Scientist: The surface our antibody Fv covers takes in a helix, neighbouring strands and a loop of a DUF2794 domain-containing protein from Hyphomicrobiales.

The target sequence is: MGGGPQPPRQKPFVGFDRRELNTILNLYGRKVASGEWRDYAMDFLKDRALFSIYKRASERPLYVIEKNPRLRNRQGQYMVTIEDGRVLKRGHELDTVLRVLELAVVR

The starting binder, numbered sequentially along each of VH and VL, is: VH: QVQLQQSGPRLVRPSQTLSLTCAISGDSISTLERWWSWIRQSPSRGLEWLGRTDQYLVQINDYAVSVKSRITVNPDTSRNQFTLQLNSVTPEDTALYYCARLVRGESPRRLRYFDYWGQGTLVTVSS VL: QSALTQPASVSGSPGQSITISCTGTSSDVGVEDSVNWYQQHPDKAPKVLLYEVSKRPSGVSSRFSGSKSGNTASLTISGLQAEDQADYHCSSRNEDNRYVFGGGTKLTVL

Folding the sequences together gives this model.
């Protein structure tokens, strides 16, 4: 688990490590400062970790950042999806995958 | 059991800075997705949310528009606490101040609510 | 000035049911499932009763229920008891994802 202590879990889950979380949160901080992103949620699942980005918390996420370690040796363990579920970018390097969000314009 | 214990001065002069501290027990300020908030209450305005922070997102804190230019909320991980700093206070800032923890609910969206509150600190702003 | 409108007071007799309304707008209460209710006894901090419109935290009596229709959320207290005498506050997120509260409702148990 990246960033800080959390309550113990009873079974293994995929999480973001500290470096991954810092990379995601630095991007998130810049986008919130510009007003594009307003809220986030994290989910740690059996097979993947999700960082969901919202304009409005009651709506579908604008983007979901996913880490799936099972895809490490295929298309890469990191991906970004948009609100309709389409994959916007996938790859092996988190900061490269997240670059698509630095250039994206929310409409 | 989670408990939020507040401390700070009860009297602050106009134009000075109001500073309050909220000490956390039974939880860690470092827990992800915990937002830590300040809320105040007065007879004229009722409950008024002031702002929130978490450990990793201080630079993107969100504050109520009415106080945005004057307020800072900061975590202090070494002491497991967070603080309120409100600059340039006026008598209109006289209120009962609460700290509170914001947590996500259980629905798929996991929307947040205030589950634990501090005991409250009545702050009077006057000469 | 509260962003959400609540009645200033309501009253009921023991055993009755009462309902407290919380009216916002189509951009907050109308579209948000983030309506929460807080109970506040005199000289005490608020305590959450309901979150996400109708969900009860552990330890909150099933006598407290919540609903929403249009721009109005409602807290219903059934089987009214003397210890229910308190102030009740609703809250919601607004269109900027900031928290707003109602003005509060004083419940008197007769």
């Amino acid at each position: 688990m990246g960033g800080g202590p959390q309550p113990p879990r009873q079974k293994p889950f995929v999480g973001f490590d500290r470096r991954e979380l810092n990379t995601i949160l630095n991007l998130y901080g810049r986008k919130v400062a510009s007003g594009e992103w307003r809220d986030y949620a994290m989910d740690f699942l059996k097979d993947r970790a999700l960082f969901s980005i919202y304009k409005r918390a009651s709506e579908r996420p604008l983007y979901v950042i996913e880490k799936n370690p099972r895809l490490r040796n295929r298309q890469g363990q990191y991906m970004v999806t948009i609100e309709d579920g389409r994959v916007l970018k996938r790859g092996h390097e988190l900061d490269t995958v997240l670059r698509v969000l630095e250039l994206a314009v929310v409409r | 059991q989670v408990q939020l214990q507040q401390s700070g001065p009860r009297l602050v002069r106009p134009s000075q800075t109001l500073s309050l501290t909220c000490a956390i027990s039974g939880d860690s300020i470092s827990t992800l997705e915990r937002w830590w908030s300040w809320i105040r209450q007065s007879p004229s305005r009722g409950l008024e949310w002031l702002g929130r922070t978490d450990q990793y997102l201080v630079q993107i804190n969100d504050y109520a528009v009415s106080v945005k230019s004057r307020i800072t909320v900061n975590p202090d991980t070494s002491r497991n606490q967070f603080t309120l700093q409100l600059n340039s206070v006026t008598p209109e800032d006289t209120a009962l101040y609460y700290c509170a923890r914001l947590v996500r609910g259980e629905s798929p969206r996991r929307l947040r609510y205030f589950d634990y509150w501090g005991q409250g600190t009545l702050v009077t702003v006057s000469s | 000035q509260s962003a959400l409108t609540q009645p200033a007071s309501v009253s009921g007799s023991p055993g009755q049911s009462i309902t407290i309304s919380c009216t916002g707008t189509s951009s907050d209460v109308g579209v948000e499932d983030s309506v929460n209710w807080y109970q506040q006894h005199p000289d005490k901090a608020p305590k959450v009763l309901l979150y996400e419109v109708s969900k009860r935290p552990s330890g909150v009596s099933s006598r407290f229920s919540g609903s929403k229709s249009g721009n109005t959320a409602s807290l219903t207290i059934s089987g009214l008891q003397a210890e229910d005498q308190a102030d009740y506050h609703c809250s919601s997120r607004n269109e900027d994802n900031r928290y707003v509260f109602g003005g509060g409702t004083k419940l008197t148990v007769l």

Colleague: Every structure and binding change here is a computational prediction, not an observation. Each mutant is compared with the baseline, the best design so far.

Scientist: Judge VL valine 31 to phenylalanine: does binding drop?

Colleague: Yes, it is predicted to drop. Valine makes no steady target contact, and the mutant cannot be placed on the target with confidence, so contacts cannot explain the loss.

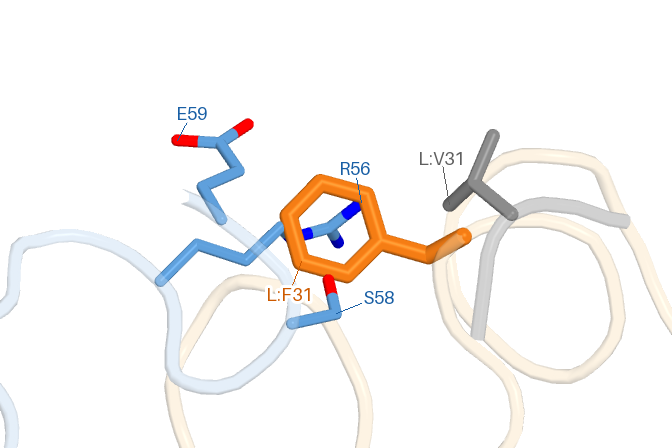
VL valine 31 to phenylalanine, overlaid on the earlier pose, with the old side chain gray, the new one orange and target Arg56, Ser58 and Glu59 blue. Only one of the repeated predictions is pictured each time, with dashes for its possible hydrogen bonds; only those that persist from model to model count as bonds in the text.

Scientist: Is it true that the VL asparagine 97 to phenylalanine mutant binds more poorly than the baseline?

Colleague: No, it is predicted to bind more strongly, and becomes the baseline. Asparagine rests against target Arg38 and Arg56 and hydrogen-bonds to the Ala57 backbone. Phenylalanine gives up that bond but lies against all three, plus Asp39 and Tyr54. Broader packing probably outweighs the lost bond.

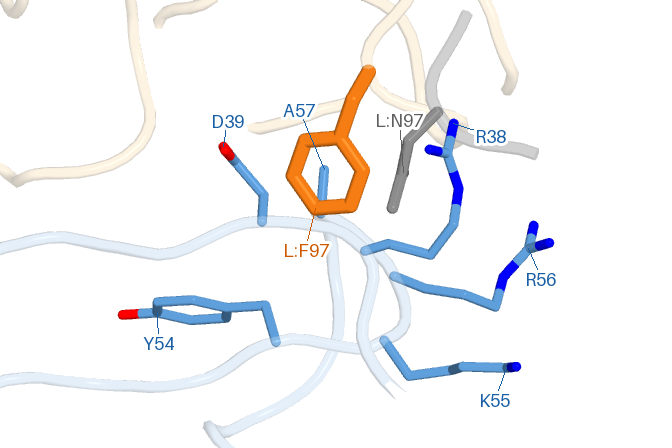
VL asparagine 97 to phenylalanine, with target Arg38, Asp39 and Tyr54 through Ala57.

Scientist: How would VH leucine 32 to isoleucine change the interaction?

Colleague: It likely wouldn't, by the prediction, so leucine stays. Leucine sits against target Leu21, while isoleucine only grazes Leu21 and Met42. Gains elsewhere, including a salt bridge from VH Asp62 to target Arg38, may offset the looser fit.

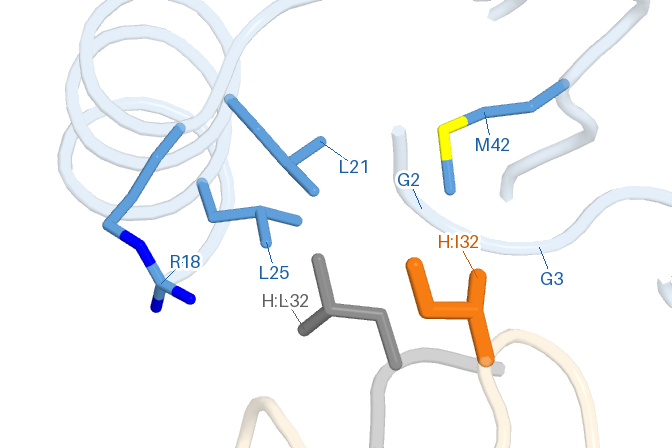
VH leucine 32 to isoleucine, with target residues including Leu21, Leu25 and Met42.

Scientist: Take VH aspartate 54 to leucine: does binding drop?

Colleague: No, predicted binding climbs sharply, and this mutation is carried forward. Both side chains only brush target Tyr40, but the binder shifts. VH Arg52 gains a salt bridge to target Asp39, and VH Leu57 trades target Tyr28 for Arg18 and Leu21, while contacts with target Val32 and Met42 are lost. Removing a charge beside an aromatic ring may help, as may the new seating.

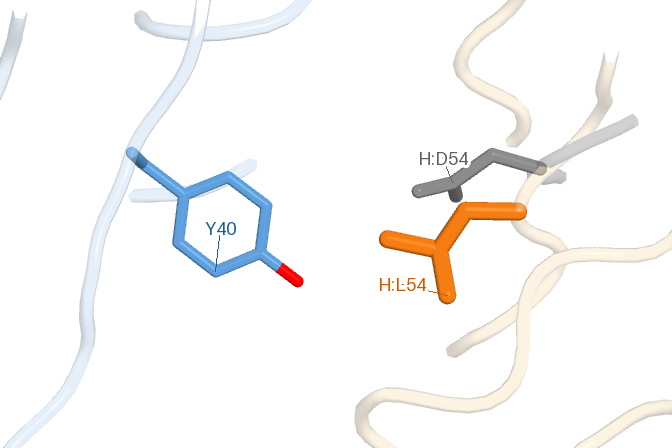
VH aspartate 54 to leucine, with target Tyr40.

Scientist: Is it true that VH asparagine 61 to arginine binds more poorly?

Colleague: Yes, far more poorly in the prediction. Asparagine skims target Val32, whereas arginine finds no lasting partner. The binder moves, and VH Leu57 loses target Arg18 and Leu21. The long, charged side chain may unsettle the fit along the helix, despite some new packing elsewhere.

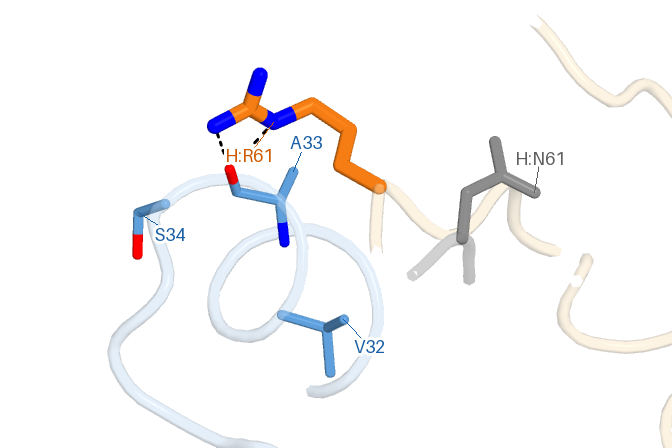
VH asparagine 61 to arginine, with the old binder overlaid on the new pose beside target Val32, Ala33 and Ser34.

Scientist: How would VL aspartate 96 to glutamate change the interaction?

Colleague: Little change is expected, and aspartate stays. It forms salt bridges with target Arg38 and Arg56; glutamate keeps only the first. New VH contacts with target Val32 and Ala33 may compensate.

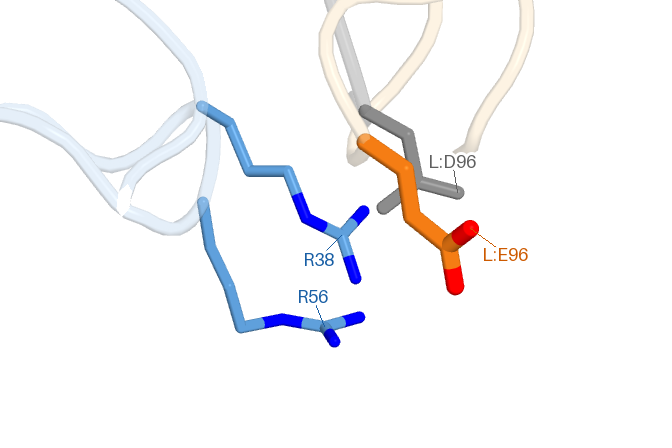
VL aspartate 96 to glutamate, with target Arg38 and Arg56.

Scientist: Judge VH tyrosine 56 to phenylalanine: does binding drop?

Colleague: Yes, computed binding drops steeply. Tyrosine lightly touches target Met1, Gly2, Leu21 and Leu25. Phenylalanine settles against Leu25, but the pose changes and VH Leu57 loses target Arg18, Leu21 and Asn22. The hydroxyl may favor the baseline's seating, though no specific hydrogen bond accounts for that.

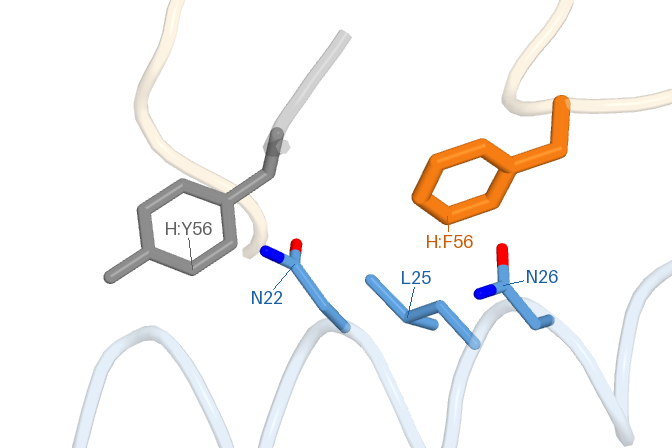
VH tyrosine 56 to phenylalanine, with the old binder overlaid on the new pose beside target Asn22, Leu25 and Asn26.

Scientist: Would you say VH arginine 109 to proline binds more poorly than the baseline?

Colleague: No, predicted binding is comparable, so arginine remains. Its hydrogen bond to the target Ala57 backbone gives way to a glancing proline contact with Asp43. Meanwhile VH Arg104 replaces VH Arg110 in bonding to the target Met42 backbone, suggesting that this binder loop has alternative ways to engage.

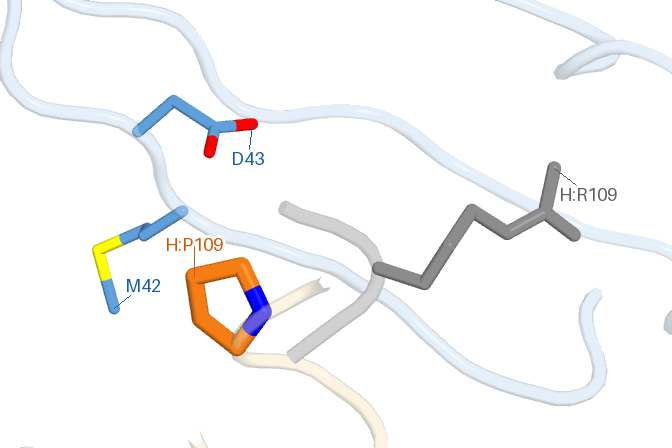
VH arginine 109 to proline, with the old binder overlaid on the new pose beside target Met42 and Asp43.

Scientist: What would VH arginine 52 to serine do to the interaction?

Colleague: It is predicted to leave it about the same, and the baseline stands. Arginine's salt bridge to target Asp39 disappears, and serine makes no steady contact. The contacts don't explain why that costs so little.

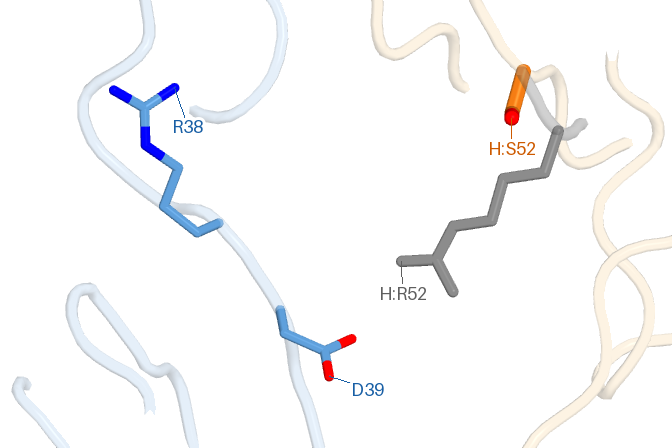
VH arginine 52 to serine, with target Arg38 and Asp39.

Scientist: Consider VL valine 31 to glutamate: does binding drop?

Colleague: No, modelled binding holds steady, and valine stays. In this baseline valine lies against target Ser58, while glutamate just reaches Ala57, and VL Glu32 loses its packing there. These contacts seem to contribute little.

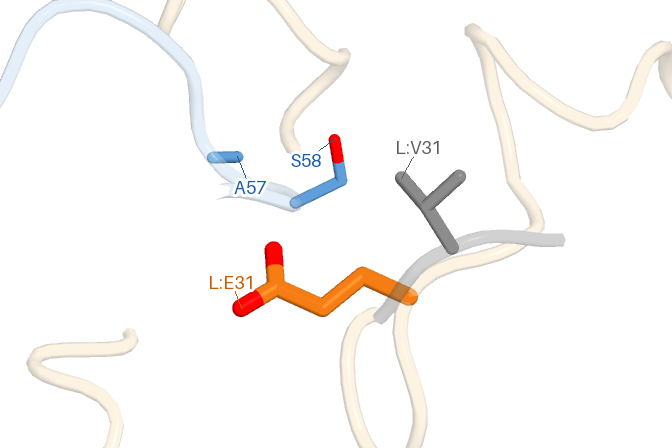
VL valine 31 to glutamate, with target Ala57 and Ser58.

Scientist: Is it true that VH valine 58 to tryptophan binds more poorly?

Colleague: Yes, the predicted loss is large. Valine packs against target Leu25 and Asn26. Tryptophan adds a hydrogen bond to Asn26 but leaves Leu25, and VH Arg109 and Arg110 lose their bonds to the target backbone. The bulky ring may disturb more than its new bond repays.

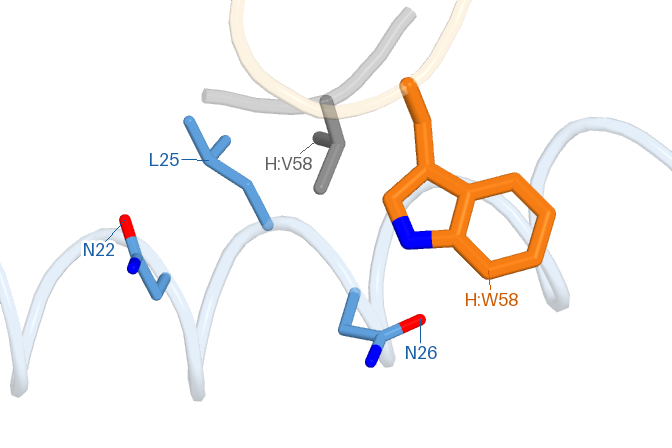
VH valine 58 to tryptophan, with target Asn22, Leu25 and Asn26.

Scientist: How would VL phenylalanine 97 to tryptophan change the interaction?

Colleague: It is predicted to strengthen it, making this the baseline. Tryptophan keeps target Arg38, Asp39, Tyr54, Arg56 and Ala57, dropping Lys55. Among other gains and losses, VH Trp35 meets target Tyr28 and VH Arg52 bonds to the target Arg38 backbone. The larger ring may fill this patch better, since broad aromatic faces suit arginine and tyrosine neighbours.

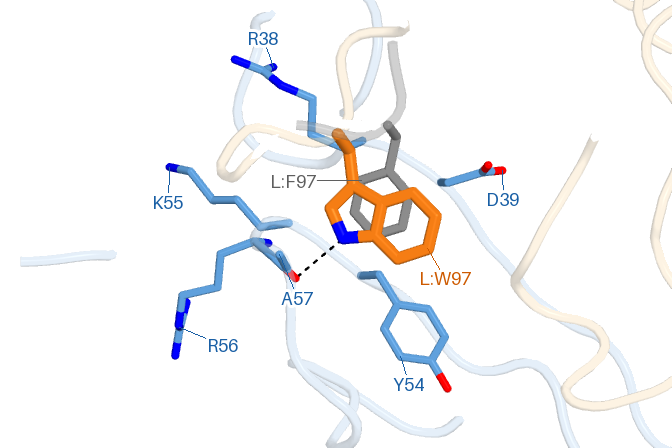
VL phenylalanine 97 to tryptophan, with target Arg38, Asp39 and Tyr54 through Ala57.

Scientist: Judge VH arginine 52 to histidine: does binding drop?

Colleague: Yes, predicted binding falls a long way. Histidine keeps neither the salt bridge to target Asp39 nor the bond to the Arg38 backbone. Serine is tolerated on the earlier baseline, so the lost bridge alone is an incomplete explanation. Arginine may matter more now that it makes both contacts, or histidine may itself fit badly.

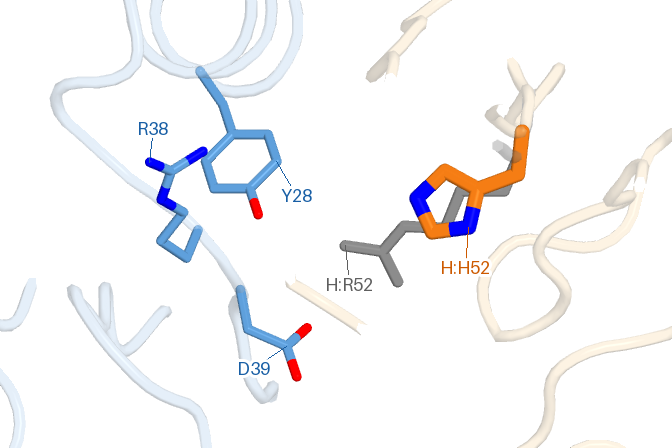
VH arginine 52 to histidine, with target Tyr28, Arg38 and Asp39.

Scientist: Would you say VL valine 53 to aspartate binds more poorly than the baseline?

Colleague: Yes, weaker binding is expected. Neither residue steadily touches the target, yet VH Trp35, Leu54 and Ile60 lose their packing on target Tyr28, Tyr40 and Val32, respectively. The effect is presumably indirect, by a route the contacts don't reveal.

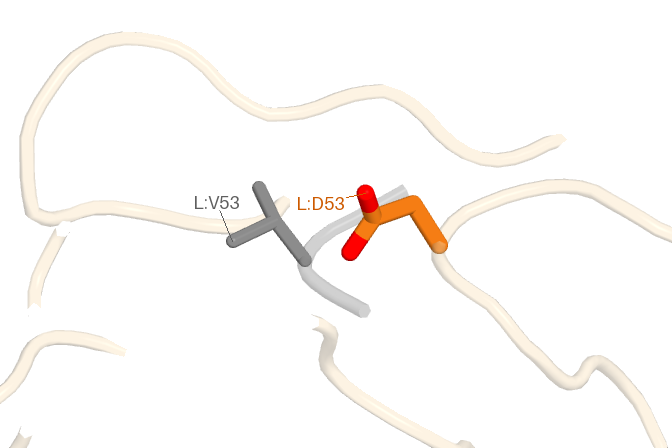
VL valine 53 to aspartate, with no target residue near enough to draw.

Scientist: Which design comes out best overall?

Colleague: The one combining VH aspartate 54 to leucine with VL asparagine 97 to tryptophan. It is predicted to bind far better than the start, with a confidently modelled interface.

Its sequence is: VH: QVQLQQSGPRLVRPSQTLSLTCAISGDSISTLERWWSWIRQSPSRGLEWLGRTLQYLVQINDYAVSVKSRITVNPDTSRNQFTLQLNSVTPEDTALYYCARLVRGESPRRLRYFDYWGQGTLVTVSS VL: QSALTQPASVSGSPGQSITISCTGTSSDVGVEDSVNWYQQHPDKAPKVLLYEVSKRPSGVSSRFSGSKSGNTASLTISGLQAEDQADYHCSSRNEDWRYVFGGGTKLTVL

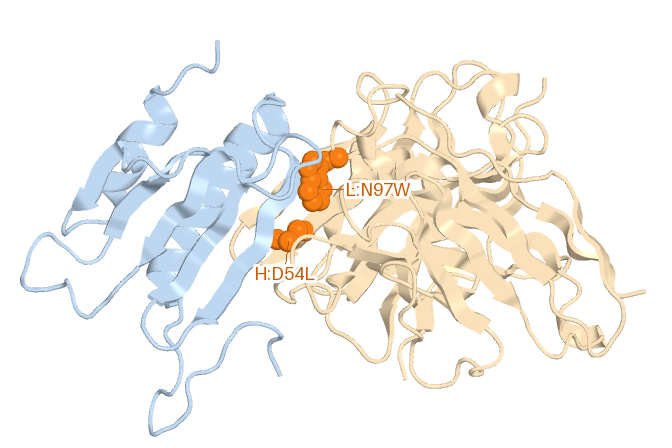
The whole final complex, with the target pale blue, the binder pale orange and side chains that differ from the start as orange spheres.

Scientist: So what does this target want from a binder?

Colleague: The predictions favor a large aromatic at VL 97, against target Arg38, Asp39, Tyr54, Arg56 and Ala57, and nonpolar leucine over aspartate at VH 54, beside target Tyr40. Aliphatic VH Leu57, Val58 and Ile60 cover the helix, VH Trp35 meets target Tyr28 and Tyr40, and VH Arg52 and Arg112 pair with target Asp39.

They tolerate the substitutions tried at VH 32, VH 109 and VL 96. They favor keeping VH Tyr56 and avoiding histidine at VH 52, tryptophan at VH 58, arginine at VH 61, aspartate at VL 53 and, less certainly, phenylalanine at VL 31. Overall, they favor well-fitted packing across helix, strands and loop over an added hydrogen bond that disrupts contacts elsewhere.